# Side-chain replacements in a minibinder against UPF0102 protein ENV98_00765

## The starting interface

The starting design was a 90-residue helical minibinder directed at UPF0102 protein ENV98_00765, from the bacterial candidate phyla. All structures and binding outcomes described here were computational predictions, and none was measured.

Target sequence: MDPRNLGRLGERVAEKFLKKKGYQILSRNFKRKWGELDLVGKKKGKIIFFEVKTSLEKEGFSPENKINRKKKSQLCKISRLYLSENKFPTETPSQIDIIAITISPNHRIRIRHYQNALEDNYY

Starting design: NEERREELIREASSFLAIALILLFNPNDDKIDIDIGDKNFKNKKDLFKYLKKQLKKLLKEAKKEDEDDIVFFIEAMLEEIEEEMEEIKKR

Folding the sequences together gives this model.
């Protein structure tokens, strides 16, 4: 199975979910050689950077809570680049969320939204 | 009602799984897949069938307020349409 196609489906699912929840989608697949943003949205004046995680089975693991330090650093860097390139003010409220899409062993499909999921005191 | 909701989830998940397998198998345009008493020998015919079944289930999922299933079916229908268009170009 080609993981690129699963990821693309997951991003489409995430976008539909977010639009129903009232987010305006600003960007898809904002990419540089060193990092990428899956989806960028806006709601109530805040910019939200969405990391989309799609898996076929729940294996007793919660991947949305296990973004490693390197990935966190990459997401923070590319998020700042996005804001700068699109000329958002320096103090624009923003956050990074995780959208987790899973298929359970009983063929149950679940979408979970973890708001502000990378908010650690990280300096 | 609970039995009907569970059957809807099972049916939708089964068709979604078959569609995923077809979309992610780059090696074969020819297939030999049985669904119930139907046999499918090519991807185009199976995608047409899956699209029809998923559209039926989409209407039911909306009535049952199964939002997660609705979002997944809608996204999958888009993927199926794009793949069917690519097949036509061959």
């Amino acid at each position: 199975m080609d993981p690129r196609n699963l990821g693309r489906l997951g991003e489409r699912v995430a976008e539909k979910f977010l639009k129903k929840k009232g987010y305006q989608i600003l960007s898809r697949n904002f990419k540089r050689k060193w990092g990428e943003l899956d989806l960028v949205g806006k709601k109530k004046g805040k910019i939200i950077f969405f990391e989309v995680k799609t898996s076929l089975e729940k294996e007793g693991f919660s991947p949305e809570n296990k973004i490693n330090r390197k990935k966190k650093s990459q997401l923070c860097k590319i998020s700042r680049l996005y804001l700068s390139e699109n000329k958002f003010p320096t103090e624009t409220p923003s956050q990074i969320d995780i959208i987790a899409i899973t298929i359970s062993p009983n063929h149950r499909i679940r979408i979970r939204h973890y708001q502000n999921a990378l908010e650690d005191n990280y300096y | 009602n609970e039995e009907r909701r569970e059957e809807l989830i099972r049916e939708a998940s089964s068709f979604l799984a078959i569609a995923l397998i077809l979309l992610f198998n780059p090696n074969d345009d020819k297939i030999d897949i049985d669904i119930g008493d139907k046999n499918f020998k090519n991807k185009k015919d199976l995608f047409k069938y899956l699209k029809k079944q998923l559209k039926k289930l989409l209407k039911e999922a909306k009535k049952e307020d199964e939002d997660d299933i609705v979002f997944f079916i809608e996204a999958m229908l888009e993927e199926i349409e794009e793949e069917m268009e690519e097949i036509k170009k061959r």

Binder helix 3 supplied most of the contacts. Its Phe72 sat among target Leu9, Val13, Ile101 and Ile109, a hydrophobic patch between a helix and strands, while its Glu78, Glu79 and Glu82 formed salt bridges with a basic row of target Arg8, Arg12 and Lys16. Binder helix 1 ran alongside, reaching from target His107 and Arg108 to the target's N terminus.

## Helix 3 and the target's strands

In round 1, Phe72Arg was computed to be strongly unfavorable, and the variant could not be placed reliably on the target. The likely cause was the exchange of an aromatic ring for a charged group amid four aliphatic target side chains, none able to compensate for a buried charge.

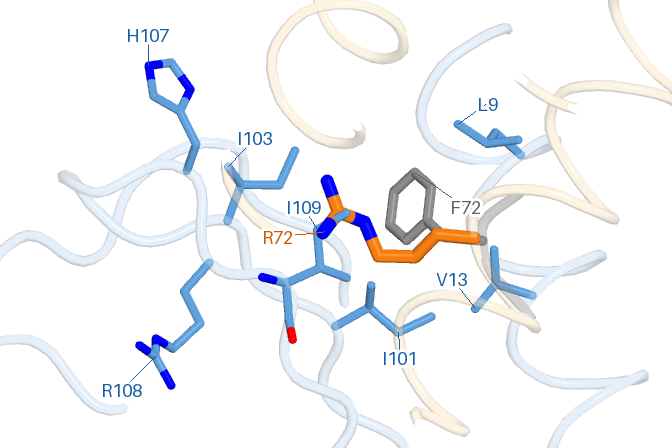
Phe72Arg, laid onto the earlier pose near target Leu9, Val13, Ile101 and Ile109, with the old side chain gray, the new one orange and target residues blue. Each close-up shows one of several predicted models, with close polar atoms joined by dashes; the text goes by what most predictions agree on, which may be fewer bonds.

Round 2, Phe72Ser+Glu79Asp+Glu82Asp, was also strongly unfavorable in the computation and gave no dependable binding mode. Serine would fill little of the hydrophobic patch, and the shorter aspartates might struggle to reach target Arg8 and Arg12, but these effects could not be separated.

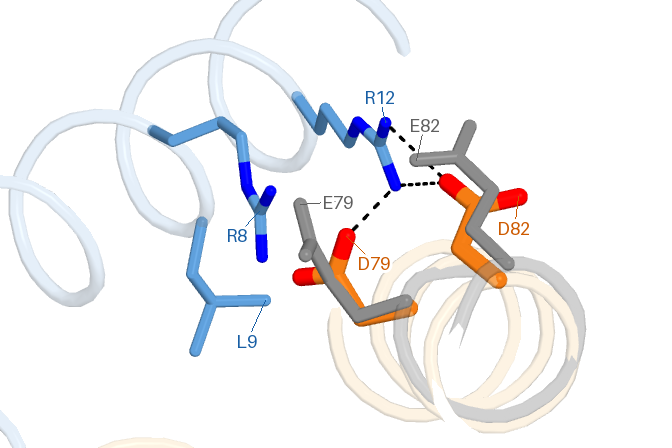
Glu79Asp+Glu82Asp beside target Arg8, Leu9 and Arg12.

Ile9Val, in round 3, was computed to be neutral. Valine rested against target Arg108 as isoleucine had, suggesting that the extra methyl group mattered little. Packing elsewhere shifted without net benefit.

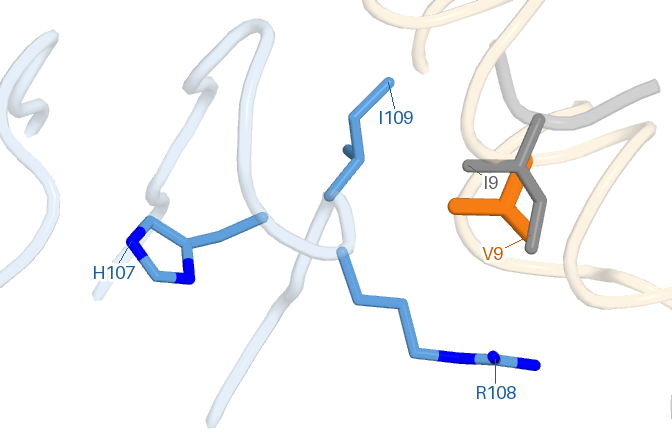
Ile9Val near target His107, Arg108 and Ile109.

Round 4 introduced Asp68Ser+Phe71Tyr, with essentially no computed change, so the starting design remained the running best. Serine gave up aspartate's hydrogen bond to the backbone of target Ile111 and lay against Ile109 instead. Tyrosine preserved the ring's contacts with target Lys16, Phe17, Lys20 and Ile111, as might be expected of so similar a side chain.

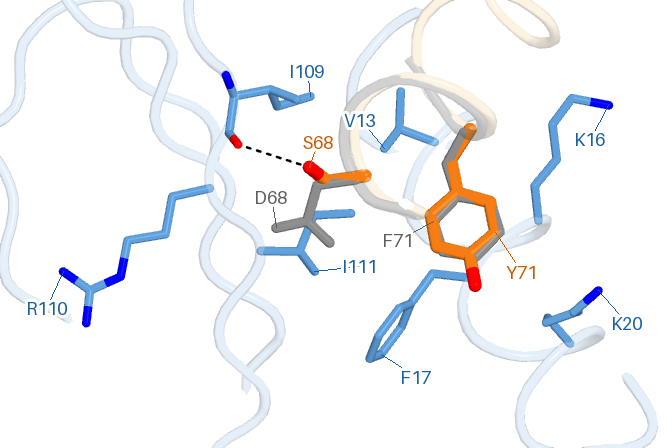
Asp68Ser+Phe71Tyr among target Lys16, Phe17, Lys20, Ile109 and Ile111.

## Charged side chains around the interface

In round 5, Ala17Arg was computed to be favorable and became the running best. Alanine had made no steady contact, whereas the longer arginine just reached target Ser104, Pro105 and His107. Binder Glu79 also gained packing against target Arg8. Added reach may have helped, although such light contacts offered only a partial explanation.

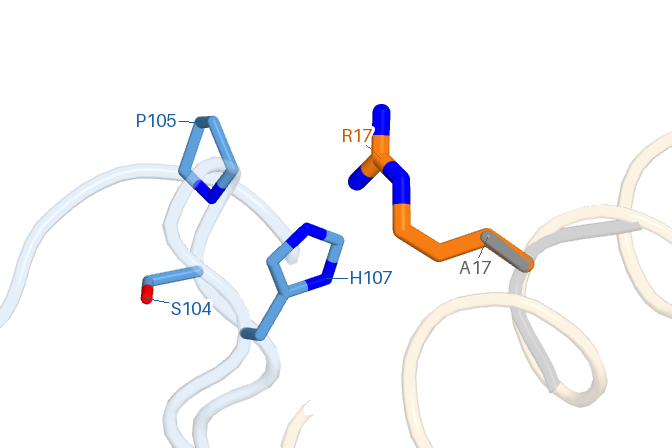
Ala17Arg beside target Ser104, Pro105 and His107.

The computation judged Glu78Pro+Glu79Gln unfavorable in round 6, and the pair was dropped. Both positions lost their salt bridges to the target's basic row: proline had no steady partner, and glutamine only packed against target Leu9 and Arg12. Lost charge pairing was a plausible cause, though proline may also have strained helix 3.

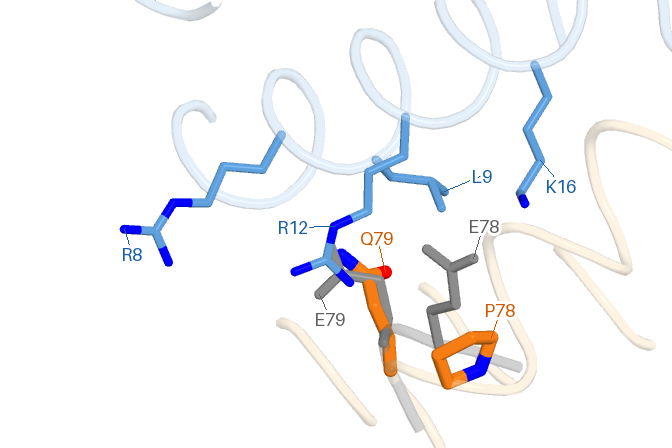
Glu78Pro+Glu79Gln opposite target Arg8, Leu9, Arg12 and Lys16.

Glu82Lys, alone in round 7, was computed to be unfavorable and was not retained. The salt bridge to target Arg12 disappeared, as did the packing of binder Met76 on target Leu9 and binder Glu79 on target Arg8. This suggested that an acid suited position 82, where a lysine could be repelled by the nearby arginine.

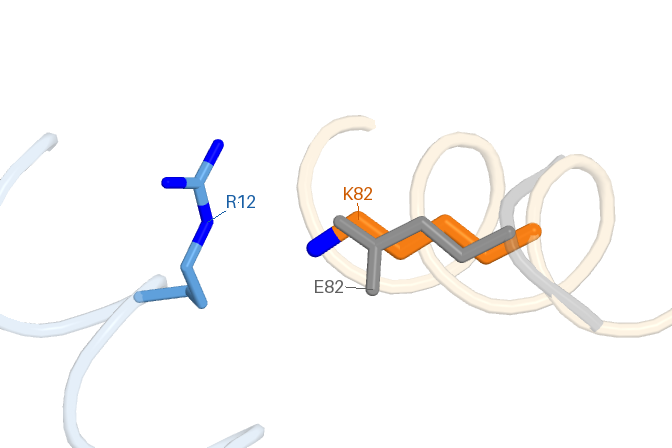
Glu82Lys opposite target Arg12.

## Helix 1 and the adjoining face of helix 3

Round 8 combined Ser13Val+Ile69Val, which was computed to be favorable and carried forward. Binder Ser13 had hydrogen-bonded to the backbone of target His107; valine instead packed against target Ile103, His107 and Ile109, and binder Leu16 gained contact with target Ile103. Position 69 only grazed target Ile109 before and after. Better coverage of the nonpolar strand surface may have contributed, but neither replacement was tested alone.

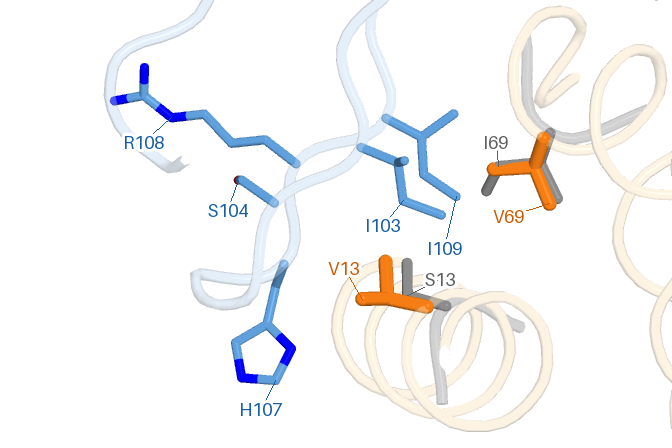
Ser13Val+Ile69Val near target Ile103, His107 and Ile109.

In round 9, Glu7Arg left the computed outcome about level and was not adopted. Neither side chain made steady contact with the target, which probably explained why this charge reversal was tolerated.

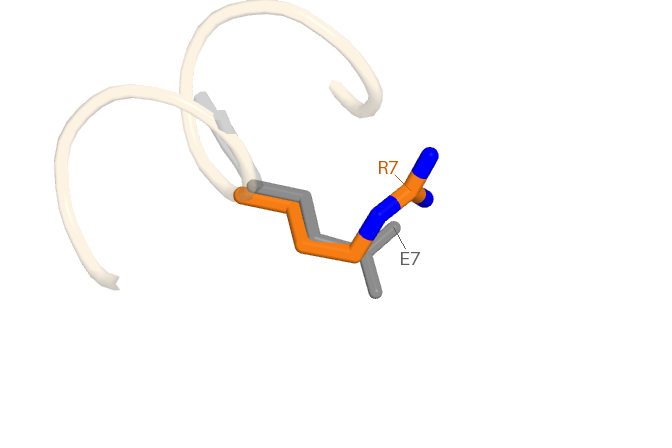
Glu7Arg, with no target residue near enough to be drawn.

Arg17Gln+Glu74Asn+Met76Ile was computed to be strongly unfavorable in round 10, and no reliable complex emerged. In the running best, binder Arg17 had by then formed a hydrogen bond to the backbone of target Leu56, while binder Glu74 and Met76 lay against target Lys16 and Leu9, respectively. All three replacements shortened the side chain's reach, and any of them could have been responsible.

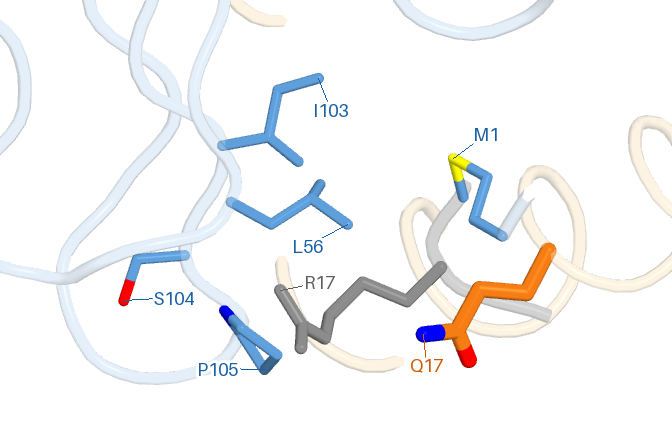
Arg17Gln near target Leu56, Ile103, Ser104 and Pro105.

Round 11 tested Val13Thr, a computed tie that left valine in place. Threonine, similar in shape but bearing a hydroxyl, only brushed target Ile103, Ser104 and Ile109, while binder Glu83 gained contact with target Met1. Since the looser packing carried no clear penalty, valine's contacts alone did not readily explain round 8.

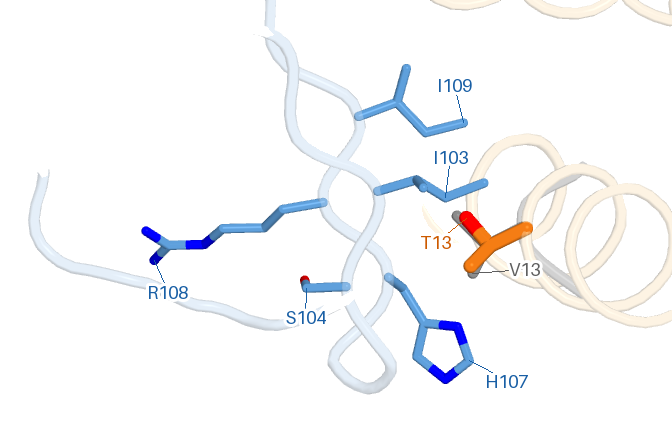
Val13Thr beside target Ile103, Ser104 and Ile109.

In round 12, Leu20Ile+Ile21Tyr+Leu23Ile was computed to be favorable, and all three entered the running best. Binder Ile20 kept leucine's contacts with target Leu9 and Leu56 and added Leu6 and Ile103, while binder Phe24 gained target Leu9. Position 21 still had no steady partner, and position 23 traded a backbone hydrogen bond with target Asn5 for a glancing contact with Arg8. Broader hydrophobic packing may have outweighed this and several losses elsewhere, though no single replacement could be credited.

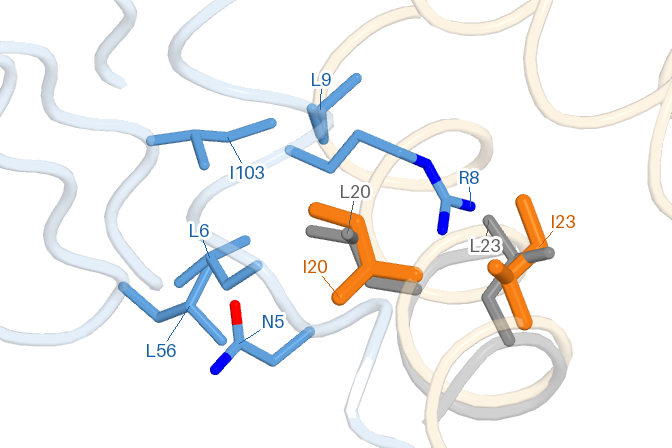
Leu20Ile+Leu23Ile among target Asn5, Leu6, Arg8, Leu9, Leu56 and Ile103.

Val13Thr returned on this new background in round 13 and was again computed to be neutral, so valine stayed. Threonine kept the contact with target Ile103 but lost those with His107 and Ile109. The position apparently accepted either small, beta-branched side chain.

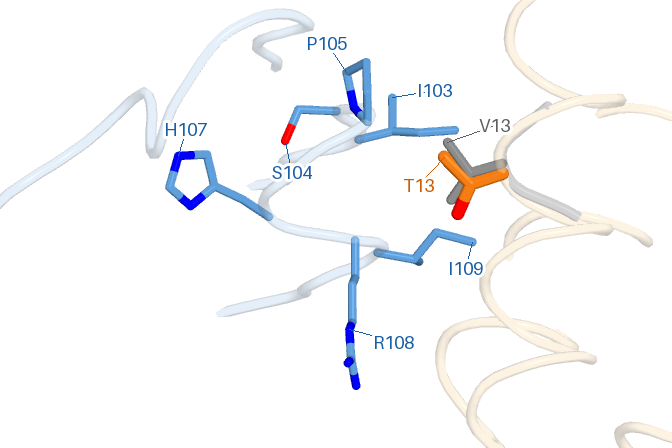
Val13Thr near target Ile103, Pro105, His107 and Ile109.

## The loop after helix 1 and the middle of helix 3

Pro26Thr made no appreciable computed difference in round 14 and was left out. The loop proline had only skimmed target Asp2, and threonine found no steady partner, so little interaction seemed to be at stake.

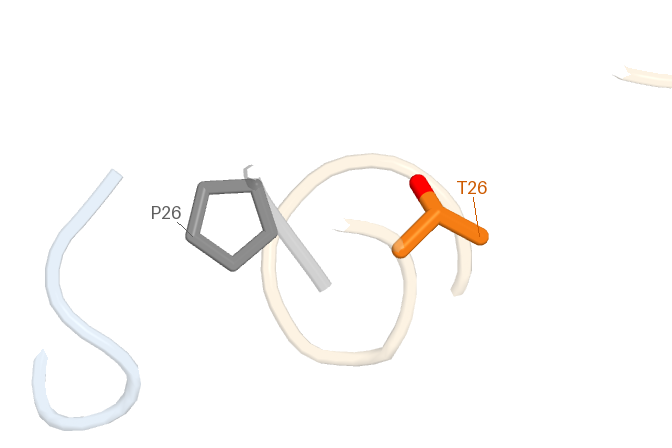
Pro26Thr, with the old binder laid onto the new pose and no target residue close enough to be drawn.

For Glu74Tyr+Glu82Trp, in round 15, the computed outcome was strongly unfavorable, and both were discarded. Tyrosine still lay against target Lys16 but offered no opposite charge, and tryptophan exchanged the salt bridge with target Arg12 for slight contact with Arg8. Aromatic bulk appeared a poor substitute for acids along this basic surface, consistent with round 7, although each replacement's share was unresolved.

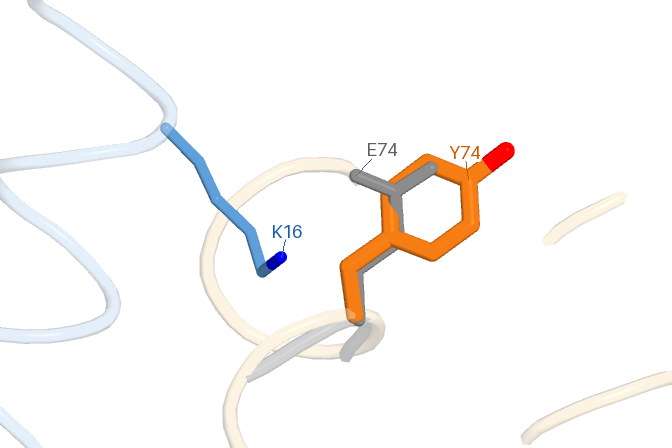
Glu74Tyr beside target Lys16.

Round 16 brought Asn25Tyr, which was computed to be favorable and became the running best. Asparagine had made no steady contact, whereas tyrosine packed against target Leu56, and binder Tyr21 now did so too. The two rings plausibly shielded this leucine from water, extending the hydrophobic interface over a target loop.

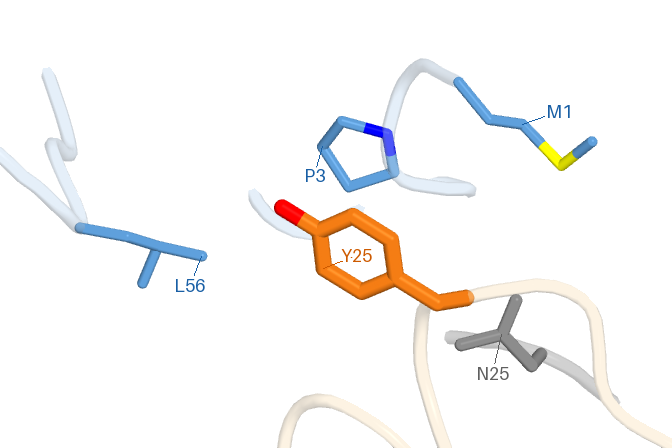
Asn25Tyr near target Met1, Pro3 and Leu56.

In round 17, Met76Tyr was computed to be strongly unfavorable and was rejected, with no trustworthy placement on the target. Methionine had fitted against target Leu9. A rigid, bulkier ring with a polar tip probably could not occupy the space of that slender, flexible side chain.

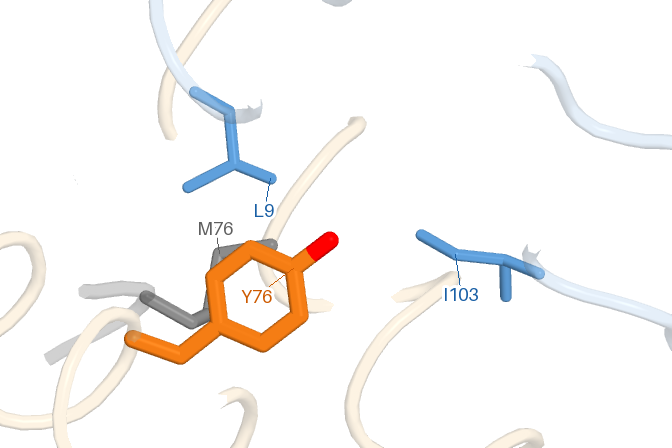
Met76Tyr near target Leu9 and Ile103.

## The interface as a whole

The overall best design came from round 16 and was computed to be far more favorable than the start. It carried Ser13Val+Ala17Arg+Leu20Ile+Ile21Tyr+Leu23Ile+Asn25Tyr+Ile69Val.

Final design: NEERREELIREAVSFLRIAIYLIFYPNDDKIDIDIGDKNFKNKKDLFKYLKKQLKKLLKEAKKEDEDDVVFFIEAMLEEIEEEMEEIKKR

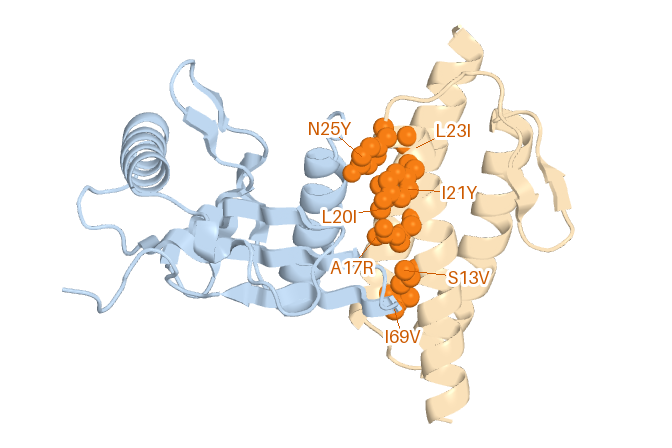
The final complex, with the target pale blue, the binder pale orange and side chains differing from the start as orange spheres.

The predictions favored a hydrophobic center flanked by acids. On binder helix 3, this meant Phe72 in the patch formed by target Leu9, Val13, Ile101, Ile103 and Ile109, flexible Met76 against target Leu9, and an aromatic ring at position 71. Binder Glu78, Glu79 and Glu82 complemented the target's basic row, with the most direct evidence at position 82.

The predicted gains came mainly with replacements in helix 1 and the following loop, which covered target Ile103 and Leu56. The favored binder had valine or threonine at 13, a long hydrogen-bonding arginine at 17, a branched hydrophobic residue at 20 and tyrosines at 21 and 25. Only Arg17 and Tyr25 were shown to help individually.

The predictions disfavored arginine at binder position 72, tyrosine at 76, lysine at 82, and combinations that removed the acids facing the basic row. Binder positions 7, 9 and 26 tolerated the replacements tried but offered no computed gain.